# Nanobody substitutions against a bacterial integron gene cassette protein

Target, a bacterial integron gene cassette protein: MLNKSGFVEVIYMAKHEFGIMMDAPQQGKRYDEYEPWKYACISVDDAYLESVVERLTSIDFYWHTLSVKGKGLAYCGVTLVPPCSLKAFIDVIADNSELSELKKLLEKALSNNKWVIHYGL

Starting nanobody (VHH), numbered sequentially along the chain: EVQLVESGGGLVQPGGSLTLSCAASGFTFSTYSMAWYRQAPGKKRELVAGISSRGITFYADSVKGRFTISRDNAKNSVYLQMNSLRAEDTAVYYCAADRNGALPYPSAIDYWGQGTLVTVSS

Computed backbone of the complex, before any changes:
């Protein structure tokens, strides 16, 4: 990597976590606990998401609860991605080779009609 | 009643330093993401730095390496250390709090402070 942002930020490289939810989110529950291992999350470098975050703001997600609809990722919170929004999410990141692992996860969730949980920073 | 009270703004020469402080009350501080935004005359309010409830920091490209955000949950406070200040850093700086961590999106912010003016001028 010729970009020095990782070296300037050598103390800590910020990452997002994405995982497929085995069961749909529970109505009335707030998802606050940081537990990416529960959903077998993959880690995605914040630097790779930074370039697409703005383009995700046209997509409906839920922030922490099914009662709070949000546009785009809860960058420093928890995002619940409904199956109906997965295709749009995939389309935004489709041409980003650095997000290919995330794309595969989203495609698996879409084909199995599952929600995705995102842990931001 | 929620309050975010900024302090530490002032006049400083280019290359100088300032520390901004924001004292929070009226909510469970440790569960909120906190941020500093700034607004120069005639410009939109923009994110400067954010710090998640887990303590993870992020910065606008224009301030990386010069500014450091930190939080002290015991004092319900968030800080912005500003080094190597430039004229383009002149703005009103706002403390912001958000429970859902939607910090890049100003329209989603739960609470704003009143702002503190930073002027960088020779």
């Amino acid at each position: 990597m010729l970009n020095k942002s990782g070296f300037v930020e050598v103390i800590y490289m910020a990452k997002h976590e994405f995982g497929i939810m085995m069961d749909a989110p529970q109505q009335g529950k707030r998802y606050d606990e940081y537990e990416p291992w529960k959903y077998a999350c993959i880690s995605v470098d914040d630097a790779y998401l930074e370039s697409v975050v703005e383009r995700l703001t046209s997509i409906d997600f839920y922030w922490h609860t099914l009662s709070v609809k949000g546009k785009g990722l809860a960058y420093c919170g928890v995002t619940l991605v409904p199956p109906c929004s997965l295709k749009a999410f995939i389309d935004v990141i489709a041409d980003n080779s650095e997000l290919s692992e995330l794309k595969k996860l989203l495609e698996k969730a879409l084909s199995n009609n599952k929600w995705v949980i995102h842990y931001g920073l | 009643e929620v309050q975010l009270v900024e302090s530490g703004g002032g006049l400083v020469q280019p290359g100088g330093s300032l520390t901004l402080s924001c004292a929070a009350s009226g909510f469970t501080f440790s569960t909120y993401s906190m941020a500093w935004y700034r607004q120069a005359p005639g410009k939109k309010r923009e994110l400067v730095a954010g710090i998640s409830s887990r303590g993870i920091t992020f910065y606008a490209d224009s301030v990386k390496g010069r500014f450091t955000i930190s939080r002290d949950n015991a004092k319900n406070s968030v800080y912005l250390q500003m080094n190597s200040l430039r004229a383009e850093d002149t703005a009103v700086y706002y403390c912001a709090a958000d429970r859902n961590g939607a910090l890049p999106y100003p329209s989603a912010i739960d609470y704003w402070g009143q702002g503190t003016l930073v002027t960088v001028s020779s």

All structures and binding effects described here were predicted by computation, and none was measured.

## CDR2 and CDR3 around the target's C-terminus and W63

The first mutant paired S52R in CDR2 with A102N in CDR3, and it likely disfavored complex formation by a wide margin. In the starting design, which served as the baseline, binder S52 lay against target C76 and hydrogen-bonded to the backbone of target L121, while binder A102 rested on target W63. The mutant could not be placed reliably on the target, so its new contacts were unknown. Both substitutions enlarged small side chains at the interface, which made crowding a plausible cause, but neither could be blamed individually. The baseline stayed as it was.

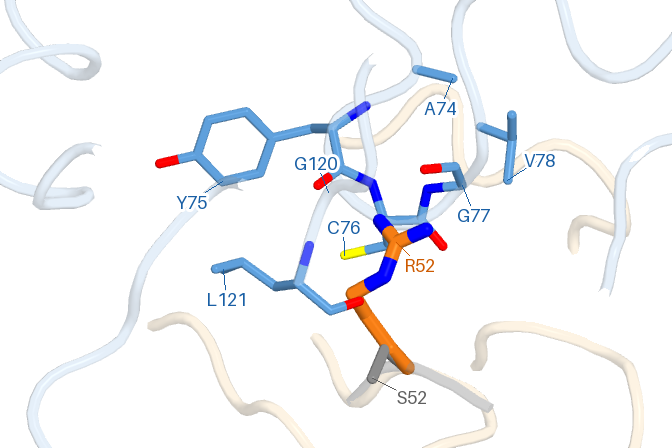
Binder S52R, with the mutant laid onto the earlier design's pose near target C76, G120 and L121, showing the old side chain in gray, the new one in orange and target residues in blue. Only one of the repeated predictions is pictured each time, with dashes for its possible hydrogen bonds; the discussion ignores those that don't recur across predictions.

R54V on the binder: predicted binding sharply down against the baseline. This CDR2 arginine had leaned on target Y34 and formed a hydrogen bond with the backbone of target G120. With valine there, no dependable binding arrangement emerged. A short, branched hydrocarbon has neither the reach nor the hydrogen-bond donors of arginine, so it probably could not span these two target loops. The substitution was dropped.

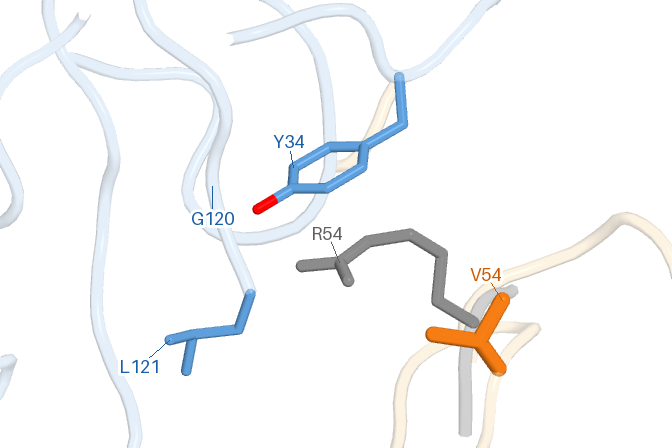
Binder R54V beside target Y34, G120 and L121.

Summary for R54G: a large predicted setback. Glycine kept no persistent contact with the target, so the interactions with target Y34 and G120 were gone. Because removing the side chain also cost heavily, the valine result was unlikely to reflect awkward branching alone. The simplest reading of both mutants was that the arginine's own contacts mattered, and R54 was retained.

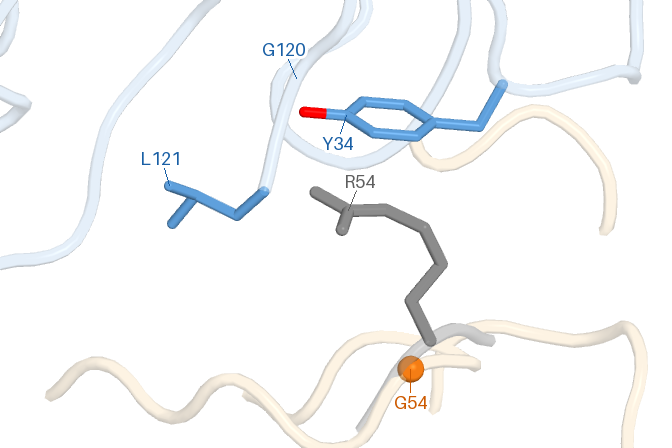
Binder R54G with target Y34, G120 and L121.

The likely effect of I56T, also in CDR2, was that binding got stronger. Isoleucine had touched target Y12 and L121, whereas threonine kept only the contact with L121. No new interaction appeared, so the contacts did not explain the gain. Threonine preserves the branched shape of isoleucine while being smaller and more polar, which may have suited a spot next to the end of the target chain. I56T entered the baseline.

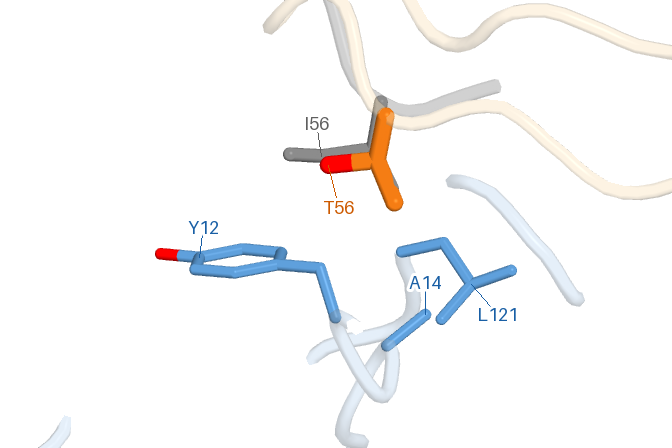
Binder I56T near target Y12, A14 and L121.

## CDR3 along target W63, R30 and Y75

Y105V likely made the nanobody a looser binder than the baseline. The CDR3 tyrosine had nestled against target T57, W63 and L73 and hydrogen-bonded to the backbone of L73. Valine made no lasting contact with the target. The site appeared to reward a ring long enough to reach across helix, strand and loop residues, together with a polar group for the backbone, and valine offered neither. The tyrosine stayed.

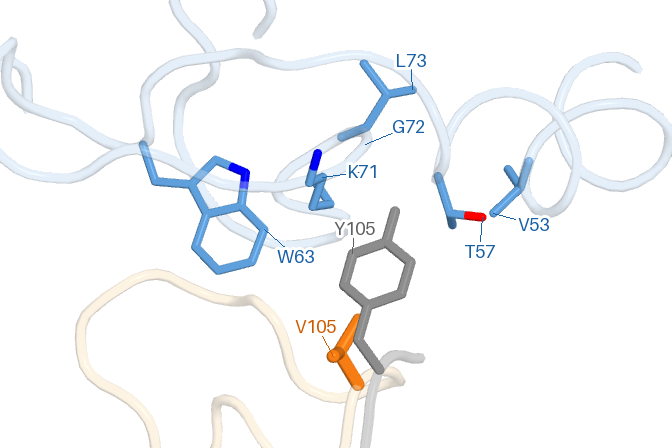
Binder Y105V among target T57, W63, G72 and L73.

In the double mutant R99Q with N100Q, predicted target binding was greatly diminished. Binder R99 had lain against target R30 despite their shared positive charge. Q99 removed that repulsion but only grazed target R30 and H64. Binder Q100 reproduced the contacts of N100, hydrogen-bonding to target R30 and sitting against W63 and H64. Looser packing at position 99 may have outweighed the electrostatic relief, or the extra methylene at position 100 may have strained the loop. The pair did not separate these possibilities, and neither substitution was kept.

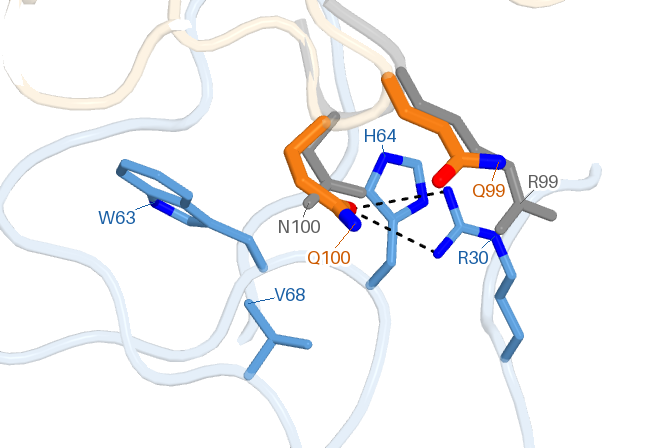
Binder R99Q and N100Q with target R30, W63, H64 and V68.

G101V likely disfavored complex formation, and severely. Binder G101 had formed main-chain hydrogen bonds with the main chain of target Y75 and C76, an arrangement that requires the two loops to come close. The valine mutant gave no trustworthy model of the complex. A side chain that branches next to the backbone could have obstructed that approach or restricted a conformation that glycine adopts easily. The baseline kept G101.

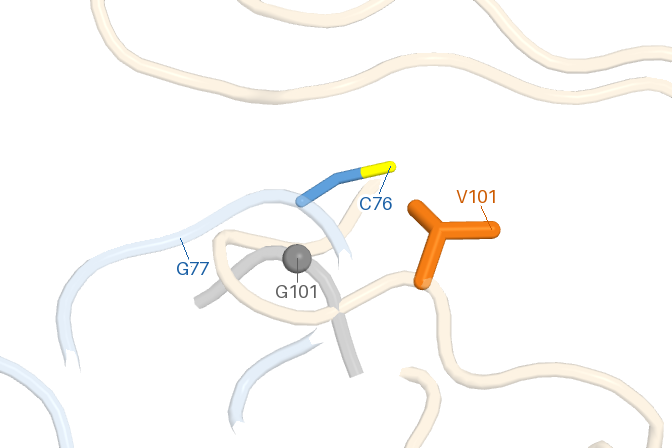
Binder G101V next to target C76 and G77.

P104R on the binder: predicted binding up against the baseline. Proline at this CDR3 position had contacted only target Y75. Arginine preserved that contact, reached target V53 and formed a salt bridge with target E50, both of them helical residues. The gain probably came from using the whole side chain, with the aliphatic stem covering nonpolar surface and the charged tip pairing with the carboxylate. P104R was carried forward alongside I56T.

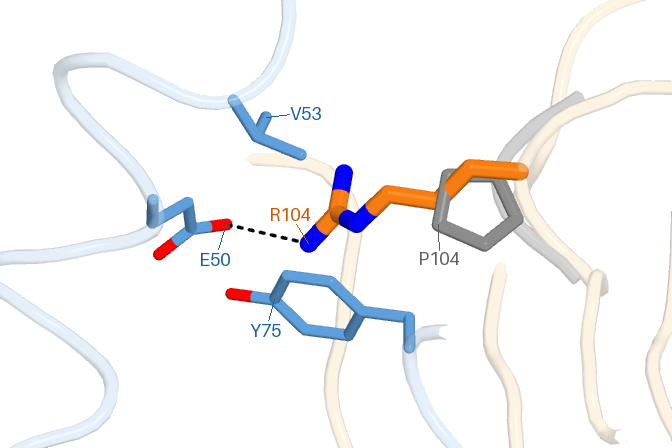
Binder P104R with target E50, V53 and Y75.

## CDR1 and CDR2 at the rim of the interface

Summary for S33A in CDR1 with T57A in CDR2: a predicted improvement. Binder residue 33 only brushed target C76, both in the baseline and in the mutant, and binder residue 57 was similarly marginal against target L121. S33 had hydrogen-bonded to the C76 backbone in the starting model, but that bond was already absent from the baseline. The contacts therefore offered no explanation, and the benefit could not be assigned to either alanine alone. Both joined I56T and P104R in the baseline.

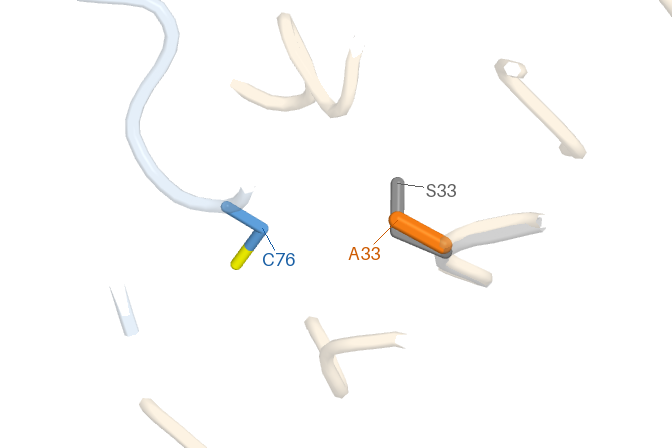
Binder S33A near target C76.

## Contacts with the target's E50 helix and C76 loop

The likely effect of S52G together with R104N was that binding got weaker. Binder G52 lost the serine's hydrogen bond to the backbone of target L121 and was left only skimming target C76 and L121. Binder N104 still met target Y75, but it gave up the salt bridge with E50 and the contact with V53. Each substitution shortened a side chain and removed a polar interaction, so either or both could have caused the decline. Neither was adopted.

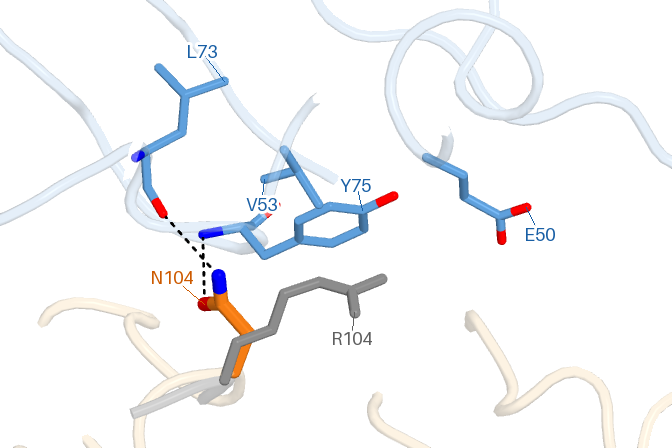
Binder R104N with target E50, V53, L73 and Y75.

R104Y likely made the nanobody a looser binder relative to the baseline. Tyrosine covered target V53 and Y75 as arginine had, and it still engaged target E50, although through a hydrogen bond in place of the salt bridge. With the same partners retained, this mutant pointed to the positive charge as an important part of what arginine supplied. That reading also fitted the poorer showing of the uncharged proline. R104 remained.

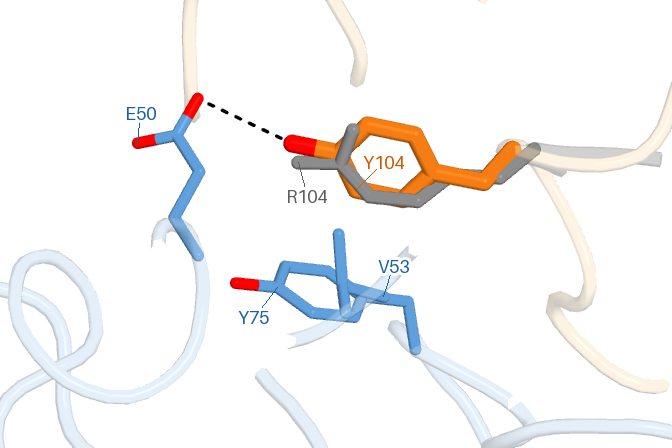
Binder R104Y beside target E50, V53 and Y75.

## CDR3 residues 99 to 102 against target W63, C76 and R30

In mutant A102W, modelled target binding was greatly diminished. Alanine had contacted only target W63, and tryptophan extended this to target L73 and A74. Elsewhere in the loop, however, binder R99 lost its backbone hydrogen bond to target R30, and binder Y105 lost its contact with target G72 and its hydrogen bond to the L73 backbone. The indole seemed to have made room for itself by displacing its neighbors. A size limit here was also compatible with the earlier mutant containing A102N, although that substitution was never tested alone. A102 was kept.

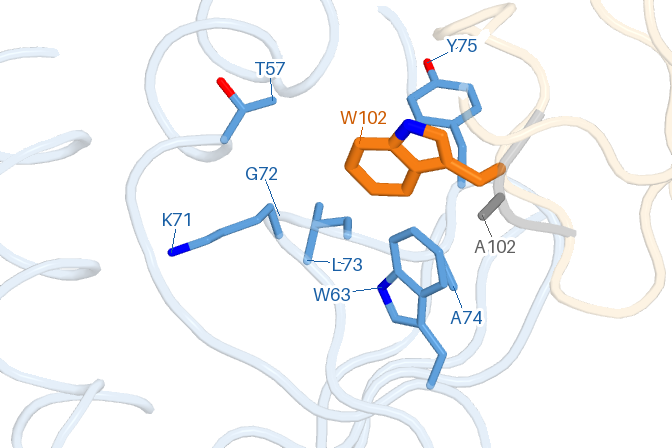
Binder A102W among target W63, G72, L73 and A74.

G101H likely disfavored complex formation to a large degree. Histidine retained the main-chain hydrogen bonds with target Y75 and C76, added hydrogen bonding to the backbones of C76 and G77, and lay against those residues. The only contact lost was between binder N100 and target H64, which hardly accounted for so large a drop. As with valine, a side chain here may have imposed strain on a closely fitted loop, even though the interface looked richer. The substitution was discarded.

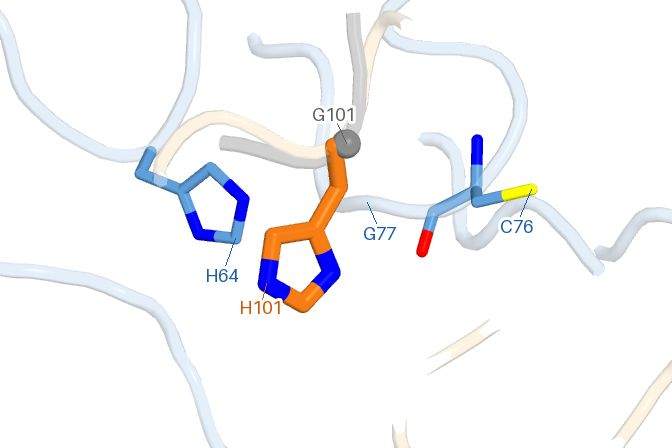
Binder G101H with target H64, C76 and G77.

R99Y with G101R on the binder: predicted binding down against the baseline. Binder Y99 kept the packing and backbone hydrogen bond with target R30 while removing the charge repulsion. Binder R101 formed a salt bridge with target D32 but brought a new positive charge close to R30. It also pressed against target C76 and G77, and its main-chain pairing shifted from Y75 and C76 to C76 and G77.

Nearby, binder S52 gained contact with target L121 and binder N100 gained a backbone hydrogen bond to target H64, while binder L103 came away from target C76. The salt bridge or the tyrosine might have offset part of the cost of replacing glycine, but their effects could not be separated. The baseline was unchanged.

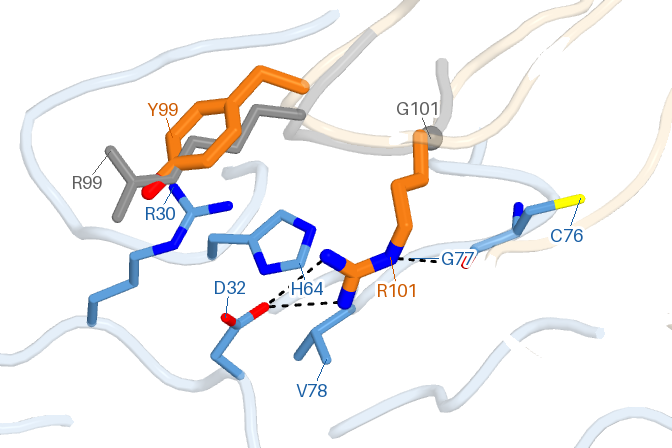
Binder R99Y and G101R with target R30, D32, H64, C76 and G77.

## The CDR2 edge near target E50

Summary for Y59R: a roughly neutral change in predicted binding. Tyrosine had made only glancing contact with target E50, and arginine did the same, forming no salt bridge. Unlike binder position 104, this position was probably too distant or poorly oriented for a positive charge to help. The baseline retained Y59.

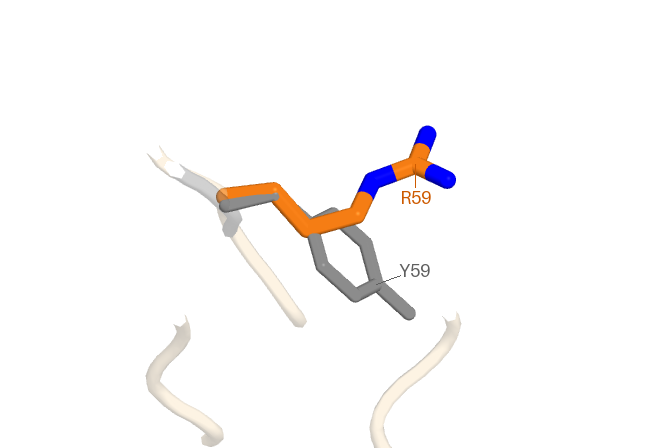
Binder Y59R, with no target residue close enough to be drawn.

## The whole interface

The best design carried S33A, I56T, T57A and P104R. It was predicted to bind far better than the starting nanobody, and its interface was modelled with confidence.

Final sequence: EVQLVESGGGLVQPGGSLTLSCAASGFTFSTYAMAWYRQAPGKKRELVAGISSRGTAFYADSVKGRFTISRDNAKNSVYLQMNSLRAEDTAVYYCAADRNGALRYPSAIDYWGQGTLVTVSS

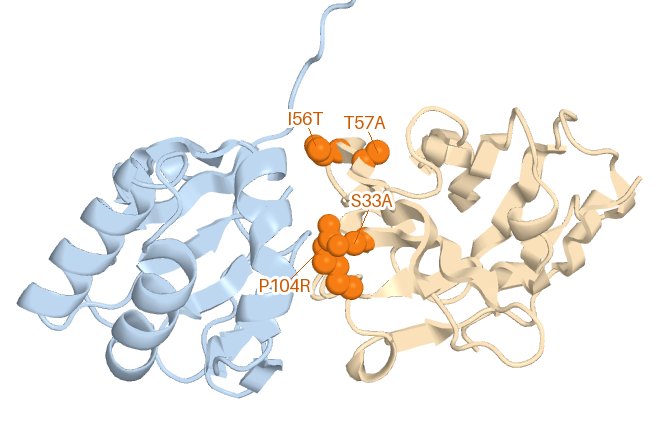
The whole final complex, with the target in pale blue, the binder in pale orange and the side chains changed by S33A, I56T, T57A and P104R as orange spheres.

The predictions favored a CDR3 fitted closely against target W63 and the loop from G72 to G77. On the binder, this meant glycine at 101 for backbone pairing, a small alanine at 102, a long cationic side chain at 104 to reach target E50, and tyrosine at 105 for packing and a hydrogen bond to the target backbone. Binder R99 and N100 were best left together beside target R30, despite the like charges.

In CDR2, the predictions favored arginine at 54 to span target Y34 and G120, and threonine over isoleucine at 56. Support for binder S52, and for the alanines at 33 and 57, came only from paired substitutions. Binder F58, K64, L103 and A108 also made contacts but were never varied. The models argued against adding bulk at 101 or 102, shortening 54 or 105, and removing the charge at 104. Extra contacts were a poor guide when they came at the expense of those already made by the rest of CDR3.